User: The target is Steroid Delta-isomerase from Actinomycetes, numbered sequentially: MAAQQIRETAERYVQLVATGPTSEILSLYAPDAVVEDPIGSDPRHGHEAIEQLYQALESMERKTELHAARIVGNHAAVSFTLVGEAGGHRMTLSAIDAMEFDEQGRITSMRAYWGPRRPDQRTDLSPATGPSAR
The starting binder, a nanobody also numbered sequentially, is: EVKLVESGGGLVQPGGSLRLSCAASGSTSRIYLMGWYRQTPGKQRDLVADISRGGDTYYGDSVKGRFTISRDNTKNTVYLQMNSLKPEDTAVYYCYGLGGMLRQYWGQGTQVTVSS

Modelled complex:
């Protein structure tokens, strides 16, 4: 029923992970939403806990690439890659996010499945001077 | 918050063995991968090995077959068994953790020296 709205929300989510402030990411979530990132970690309940997840992005240059979104009913599976750079470090994450939505099109549940290691991940953490840089 | 503390470094002869440990404390549910990078003076850090909460492992090409990473989730501790050590393995070994949205955690480092 709401497949186009869900697809648009998933697309906007991936865009906001790249470029938006954390407050706009949170606006996509229902107030009582639950996040497991990755699947099997202690869940984050509600906006305050979910905000802490996304705050890590605010110190990085970031980009994302959406690979696929599959919508069935009020559920989506969203495949994307996130690349972040800070202080000369480059990090890459490939994930599938399983999402559930309420009738207003807000995310009520998100569970992240991390993909296999990418070939270039081992060189992305090369600061000019070791750990004192962080 | 998350704190990572390495131990087990030292001086060893070529062909010898060492076992590194890294204990995580604090908000450890936020760490999805743990492992080691190593760095020699004037060079960038190289990924040595890491392990996920589910036990999936990765090894750098230069250590594959000689090093074994393992994880004790009840102690939030990761171990690196280093066998058949060579002078080229001499480096500072840093414990490393990766959290959601690319959050990085680093230990203070432990020196490993392989020489006769």
């Amino acid at each position: 029923m709401a497949a186009q709205q869900i697809r648009e929300t998933a697309e906007r989510y991936v865009q906001l992970v790249a470029t938006g402030p954390t407050s706009e990411i949170l606006s996509l979530y229902a107030p009582d939403a639950v996040v497991e990132d990755p699947i099997g970690s202690d869940p984050r309940h509600g906006h305050e806990a979910i905000e802490q997840l996304y705050q890590a992005l605010e110190s990085m240059e970031r980009k994302t690439e959406l690979h696929a979104a599959r919508i069935v009913g009020n559920h989506a599976a969203v495949s994307f890659t996130l690349v972040g750079e800070a202080g000369g470090h480059r990090m890459t994450l490939s994930a599938i996010d399983a999402m559930e939505f309420d009738e207003q099109g807000r995310i009520t549940s998100m569970r992240a499945y991390w993909g296999p290691r990418r070939p270039d991940q081992r060189t992305d953490l090369s600061p000019a001077t070791g750990p004192s840089a962080r | 918050e998350v704190k990572l503390v390495e131990s087990g470094g030292g001086l060893v002869q070529p062909g010898g063995s060492l076992r590194l440990s890294c204990a995580a404390s604090g908000s450890t549910s936020r760490i999805y991968l743990m492992g080691w990078y190593r760095q020699t003076p004037g060079k960038q850090r190289d990924l040595v090995a890491d392990i996920s909460r589910g036990g999936d492992t990765y090894y750098g090409d230069s250590v594959k077959g000689r090093f074994t990473i393992s994880r004790d989730n009840t102690k939030n501790t990761v171990y690196l068994q280093m066998n058949s050590l060579k002078p080229e393995d001499t480096a500072v070994y840093y414990c490393y953790g990766l959290g959601g949205m690319l959050r990085q955690y680093w230990g203070q480092g432990t020196q490993v020296t392989v020489s006769s």
Every structure and binding effect discussed here is computed from structure-based predictions; none has been measured. The first step is p.Leu33Phe, in CDR1, the nanobody's first binding loop. Does it hurt or help binding to the target?

Expert: Neither, by the prediction: it ranks about level with the starting design, which stays the parent. Leu33 of the binder packs on the target's Arg117. Phe33 moves to Trp114, Gly115 and Pro116, while nearby Leu98 trades Met91 for Pro116. The larger aromatic ring probably finds new partners without a net gain.

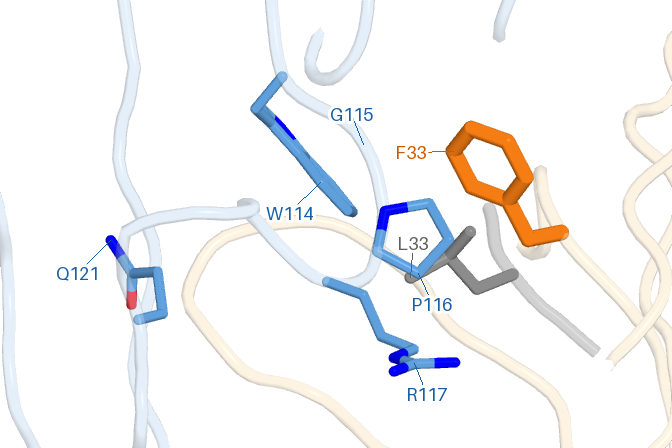
p.Leu33Phe, with the old side chain in gray, the new one in orange and target residues, including Trp114, Gly115 and Pro116, in blue. The close-ups each come from a single predicted structure, whose polar contacts are dashed; the text follows the consensus of the predictions, so the two can differ.

User: Next is p.Gln104Lys, in CDR3, the third binding loop. I'm worried it might wreck binding. Should I be?

Expert: Yes, binding is predicted to worsen greatly, so the parent is unchanged. Gln104 packs on the target's Met91, and with Lys104 the model finds no reliable placement for the binder. A likely reason is charge: glutamine is polar but neutral, whereas lysine brings a positive charge to a methionine.

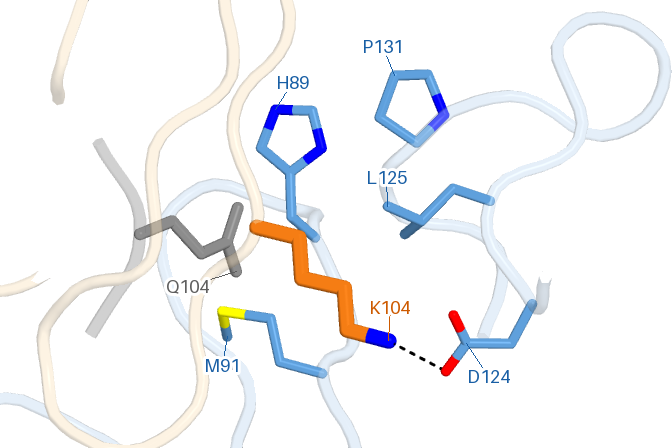
p.Gln104Lys, drawn with target residues His89, Met91 and Asp124.

User: Would p.Asp56Ser, in CDR2, leave the binder binding any differently from the parent?

Expert: No, essentially no differently, according to the prediction, and the parent stays. Asp56 only grazes the target's Arg117, and Ser56 makes no lasting contact. With so little there to begin with, losing the negative charge probably costs little.

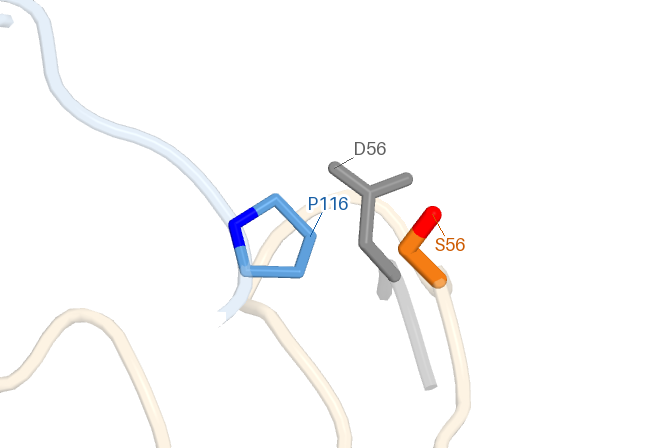
p.Asp56Ser, drawn with target residue Pro116.

User: Is p.Tyr32Lys, in CDR1, expected to increase the binder's affinity for the target?

Expert: Yes, an increase is expected, and Lys32 is carried forward in a new parent. Tyr32 packs on the target's Pro38 and Trp114. Lys32 keeps both and adds Gly115, as the binder shifts slightly: Arg30 now reaches Ser41, and Leu33 reaches Pro116. Lysine's long carbon chain can probably still pack here without an aromatic ring.

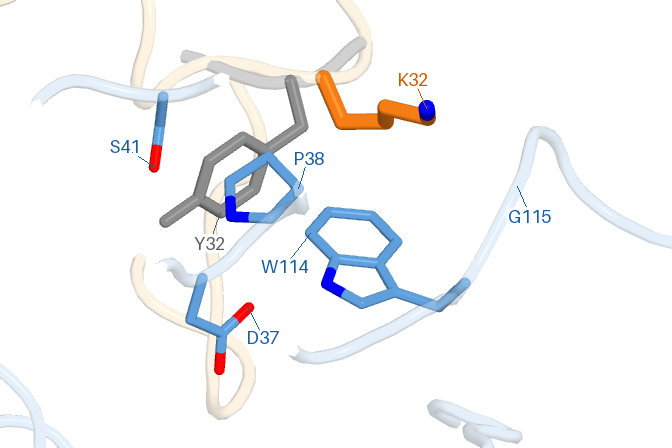
p.Tyr32Lys, drawn with target residues Asp37, Pro38, Ser41, Trp114 and Gly115.

User: With Lys32 in place, the next step returns to CDR2 with p.Asp56Gly. Does that hurt or help?

Expert: It hurts, and badly, by the prediction; the parent keeps Asp56. The modelled complex loses any dependable arrangement. The contacts don't explain why, since Asp56 has no steady partner on the target in this parent.

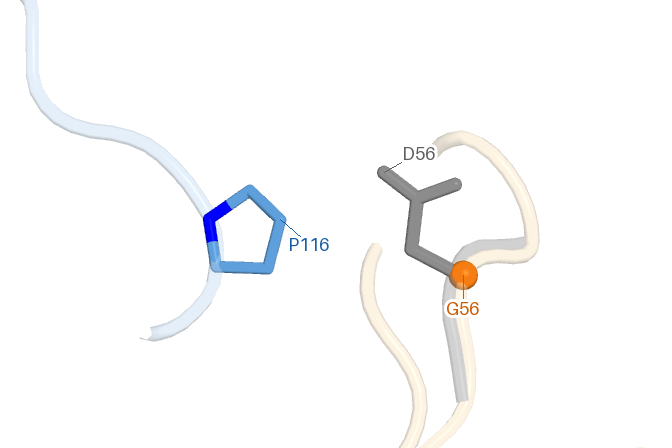
p.Asp56Gly, laid onto the earlier design's pose beside target residue Pro116.

User: Two substitutions come together now: p.Arg30Ser in CDR1 and p.Leu98Met in CDR3. I'm worried they might wreck binding. Should I be?

Expert: Yes, binding is predicted to worsen, though not collapse, and the parent stands. Arg30 packs on the target's Ser41 and Arg44 and hydrogen-bonds to the backbone of Asp42. Ser30 keeps none of this, probably because it is too short. Met98 still packs on Trp114, as Leu98 does. The pair was tried only together, so the blame can't be assigned firmly.

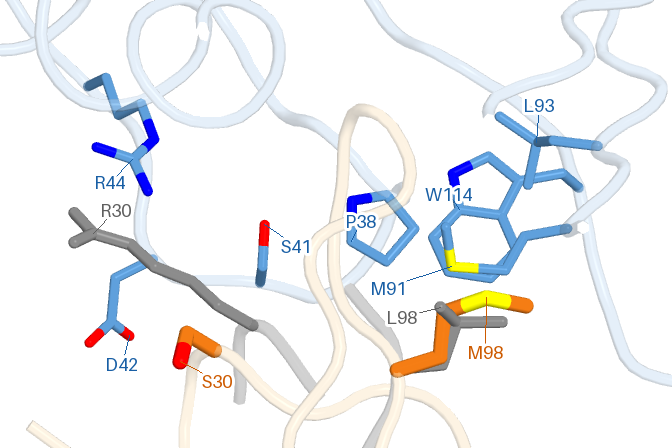
p.Arg30Ser with p.Leu98Met, drawn with target residues including Ser41, Asp42, Arg44 and Trp114.

User: Another pair: p.Arg30Lys in CDR1 and p.Leu102Gly in CDR3. Would this leave the binder binding any differently from the parent?

Expert: Yes, more weakly, by the prediction, so neither is kept. Leu102 packs on the target's Met60, Leu82, Met91, Thr92 and Leu93; Gly102, having no side chain to fill that greasy patch, only brushes Met91, Leu93 and Trp114. Lys30 also loses Arg30's contacts, and the binder's Ser29 lets go of Ser41 and Asp42. Which substitution does more harm is unresolved.

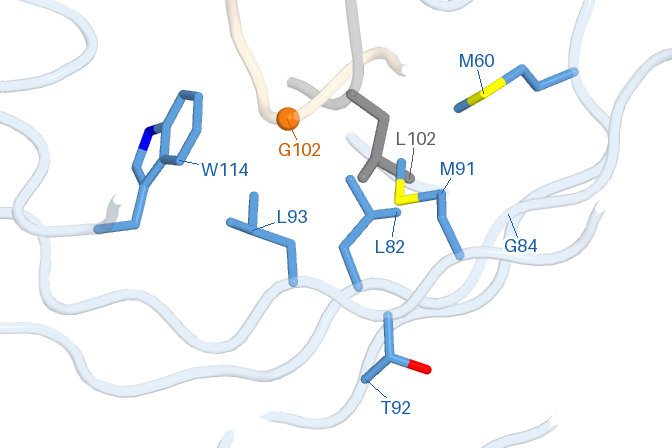
p.Leu102Gly, drawn with target residues including Met60, Leu82, Met91 and Leu93.

User: Is p.Ser27Ala, in CDR1, expected to increase the affinity?

Expert: No; no change is expected, and the parent remains. Ser27 and Ala27 both lie at the edge of the interface, each just touching the target's Asp42. Removing one small polar group there probably matters little.

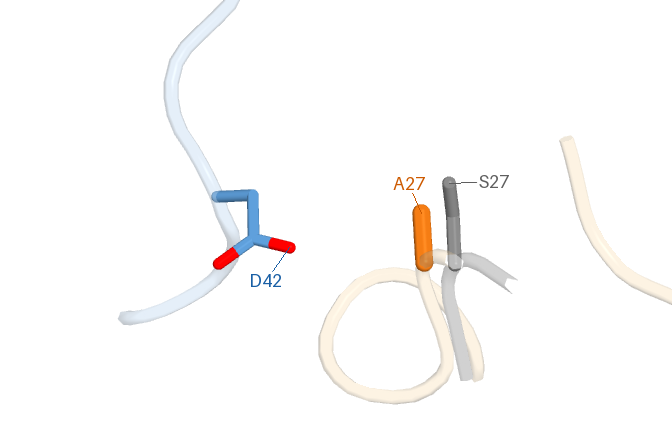
p.Ser27Ala, drawn with target residue Asp42.

User: Does p.Leu98Ala, in CDR3, hurt or help when made alone?

Expert: It hurts, by the prediction, and Leu98 stays in the parent. Ala98 still packs on the target's Trp114 and also meets Pro38, but the binder shifts. Ser29 loses its contacts with Ser41 and Asp42, and a new hydrogen bond from the binder's Ser52 to Asp42 doesn't make up for that. Alanine is probably too small to hold the loop's place against Trp114.

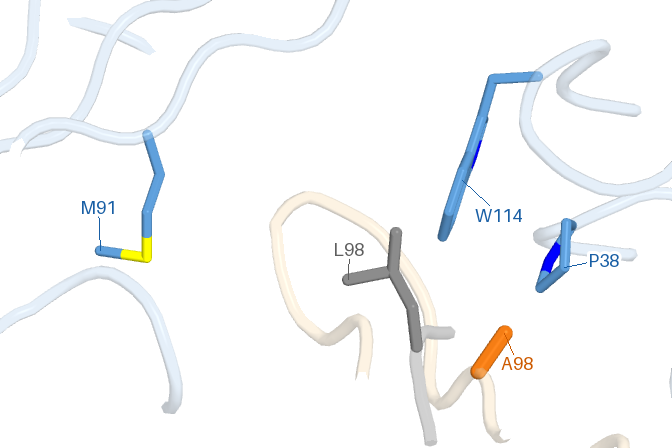
p.Leu98Ala, drawn with target residues Pro38, Met91 and Trp114.

User: Back in CDR1, I'm worried p.Arg30His might wreck binding. Should I be?

Expert: No, it is predicted to enhance it, and His30 joins Lys32 in a new parent. His30 keeps Arg30's packing on the target's Ser41 and Arg44 and its hydrogen bond to the backbone of Asp42, then adds a hydrogen bond to Arg44. Arg30 had set one positive charge near another; histidine, usually neutral, probably eases that.

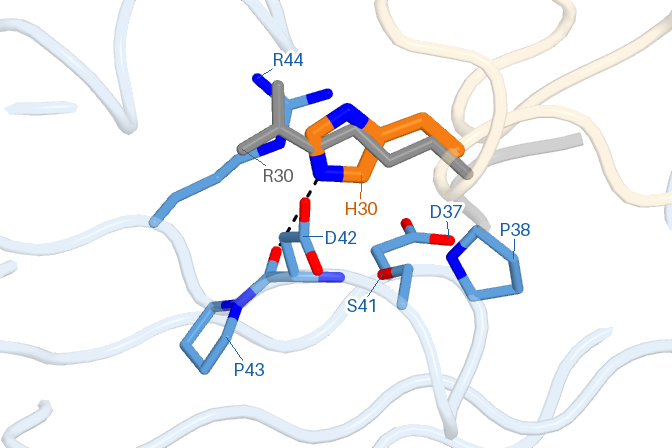
p.Arg30His, drawn with target residues including Ser41, Asp42 and Arg44.

User: With His30 and Lys32 both in the parent, would p.Gln104Trp, in CDR3, change binding?

Expert: Yes, it is predicted to be far weaker, so Gln104 stays. Trp104 actually gains contacts, packing on the target's Gly84 and Ala86 as well as Met91. Meanwhile His30 loses Ser41 and the backbone of Asp42, and Ser29 loses Ser41. The bulky ring probably gains its own contacts at the expense of those made by CDR1.

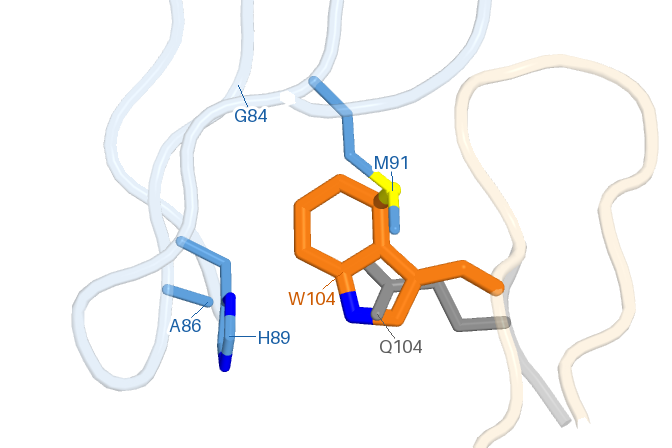
p.Gln104Trp, drawn with target residues Gly84, Ala86, His89 and Met91.

User: Is the pair p.Tyr58Ile, in CDR2, and p.Leu102Phe, in CDR3, expected to increase the affinity?

Expert: No; a large decrease is expected, and the parent is unchanged. Tyr58 packs on the target's Pro119, and Leu102 on Met60, Leu82, Met91 and Leu93. With both replaced, the prediction gives no trustworthy binding arrangement. Phenylalanine may be too big for a patch that leucine fills, but the loss of Tyr58 could equally be responsible.

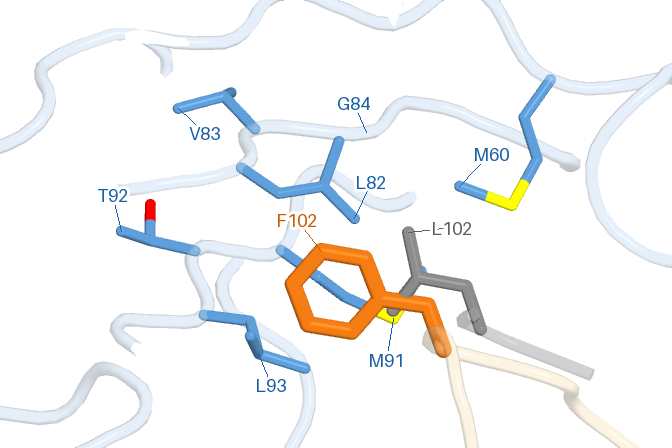
p.Leu102Phe, drawn with target residues including Met60, Leu82, Met91 and Leu93.

User: Does p.Gly99Leu, in CDR3, hurt or help?

Expert: It hurts severely, by the prediction, and Gly99 is retained. Gly99 lies close to the target's Leu93 and Trp114 with only slight contact, and Leu99 leaves the model without a credible complex. There is probably no room for a larger side chain.

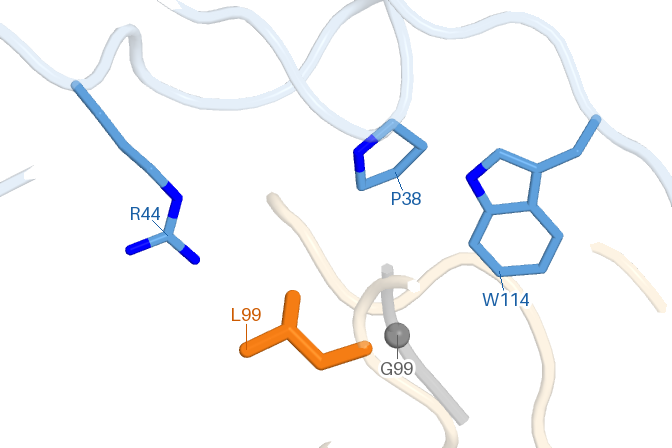
p.Gly99Leu, laid onto the earlier design's pose beside target residues Pro38, Arg44 and Trp114.

User: The next step joins p.Asp56Arg in CDR2 to p.Arg103Ser in CDR3. I'm worried this might wreck binding. Should I be?

Expert: Yes, binding is predicted to worsen greatly, so both are dropped. Arg56 forms a salt bridge with the target's Glu36 and a hydrogen bond to the backbone of Ser41, but in a different pose. Arg103's packing on Ala56 is gone, with Ser103 just reaching Trp114. The new charge pairing probably doesn't repay the loss of the old arrangement, though the two substitutions can't be separated.

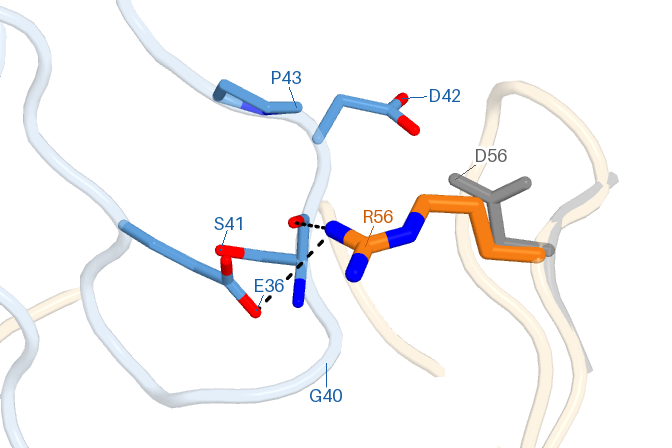
p.Asp56Arg, with the old binder laid onto the new pose, beside target residues including Glu36, Ser41 and Asp42.

User: Would p.His30Asn in CDR1 with p.Asp50Phe in CDR2 leave the binder binding any differently from the parent?

Expert: Yes, far more weakly, by the prediction; His30 and Asp50 remain. His30 contacts the target's Ser41, Asp42 and Arg44, while Asp50 has no steady partner in this parent. The double variant gives no dependable pose, so its contacts can't show which substitution is at fault.

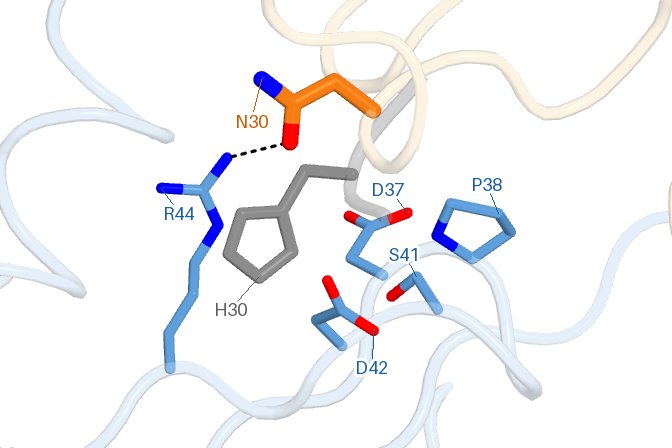
p.His30Asn, drawn with target residues including Pro38, Ser41, Asp42 and Arg44.

User: Is p.Tyr58Trp in CDR2 with p.Met101Ile in CDR3 expected to increase the affinity?

Expert: No; a large decrease is expected, and the parent holds. Tyr58 packs on the target's Pro119, and Met101 on Val17, Leu53, Tyr54 and Leu57. The variant has no confidently modelled complex. Isoleucine is greasy too, but its shorter, branched shape may fill that site less well. Trp58 may also contribute.

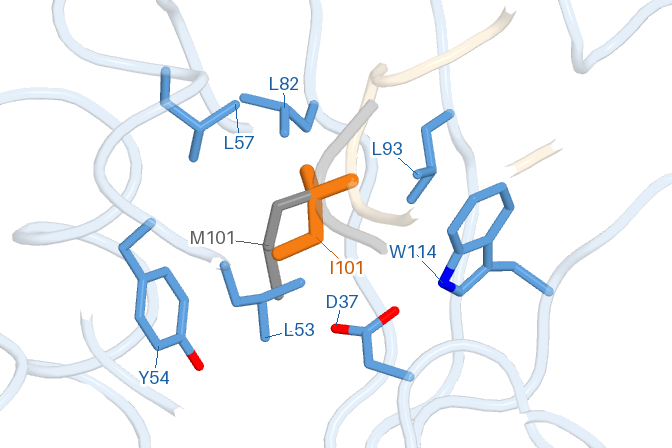
p.Met101Ile, drawn with target residues including Leu53, Tyr54 and Leu57.

User: Do p.Asp56Ser in CDR2 and p.Leu98Ala in CDR3 hurt or help as a pair?

Expert: They hurt badly, by the prediction, and the parent stays. Ala98 keeps the target's Trp114 and gains Pro38 but loses Met91, and the whole pose changes. Ser56 gives up only a faint touch on Arg118. Alone, in earlier parents, p.Asp56Ser was neutral and p.Leu98Ala harmful, so the smaller residue 98 is the likelier culprit, though not a proven one.

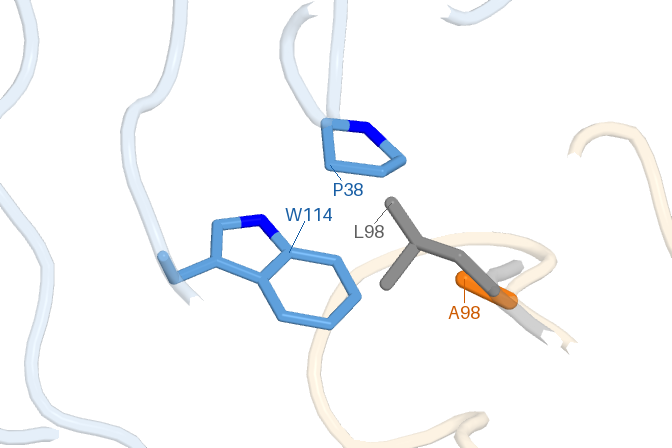
p.Leu98Ala, with the old binder laid onto the new pose, beside target residues Pro38 and Trp114.

User: Now two CDR1 substitutions together, p.His30Tyr and p.Leu33Phe. I'm worried they might wreck binding. Should I be?

Expert: No, they are predicted to enhance it, and both enter the parent. Tyr30 keeps the packing on the target's Ser41 and Arg44 and the hydrogen bond to the backbone of Asp42; it adds packing on Asp42 but loses the hydrogen bond to Arg44. Leu33 touches Pro116, whereas Phe33 covers Trp114, Gly115, Pro116 and Arg118. The wider aromatic surfaces probably help, but the gain belongs to the pair: p.Leu33Phe was neutral in the starting design.

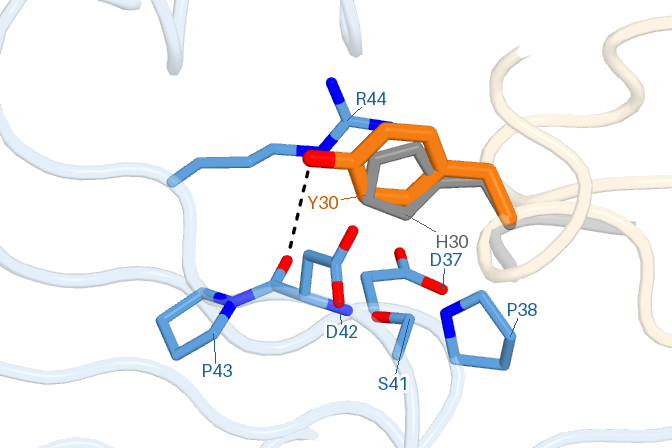
p.His30Tyr, drawn with target residues including Ser41, Asp42, Pro43 and Arg44.

User: Which design is best overall, then?

Expert: The one just reached, which carries p.Arg30Tyr, p.Tyr32Lys and p.Leu33Phe relative to the start and is predicted to bind far better: EVKLVESGGGLVQPGGSLRLSCAASGSTSYIKFMGWYRQTPGKQRDLVADISRGGDTYYGDSVKGRFTISRDNTKNTVYLQMNSLKPEDTAVYYCYGLGGMLRQYWGQGTQVTVSS

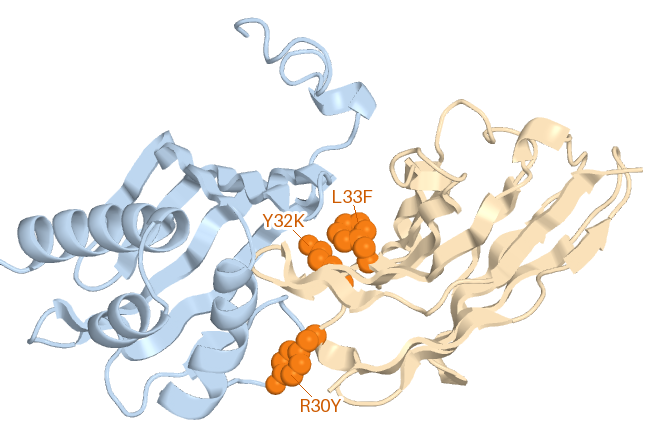
The whole final complex, with the target in pale blue, the binder in pale orange and the side chains that differ from the start as orange spheres.

User: So what does this target want from a binder?

Expert: The predictions favor a CDR1 that spreads over the target's Ser41 to Arg44 stretch and its Trp114 to Pro116 strand. Position 30 wants a side chain that reaches Ser41, Arg44 and the Asp42 backbone without adding positive charge beside Arg44: histidine helps alone, and tyrosine does well alongside Phe33. Position 32 favors lysine over tyrosine, and position 33 accepts phenylalanine.

CDR3 supplies the greasy core. Leu98 should keep its size, because alanine weakens predicted binding. Leu102 fills the patch around Met60, Leu82, Met91 and Leu93, and Met101 sits against Leu53, Tyr54 and Leu57; the variants there all fared worse, but always with a second substitution. Gln104 is best left alone, since both a charged lysine and a bulky tryptophan do great predicted harm, and Gly99 should stay small.

In CDR2, Asp56 tolerates serine in the starting design but not glycine in the next parent. Tyr58 and Asp50 contact Arg118 in the final model, Asp50 through a salt bridge, so keeping them is the cautious choice, although neither was tested alone. Above all, avoid judging a substitution by its own new contacts: Trp104 and Arg56 both gained some, in designs predicted to bind far worse.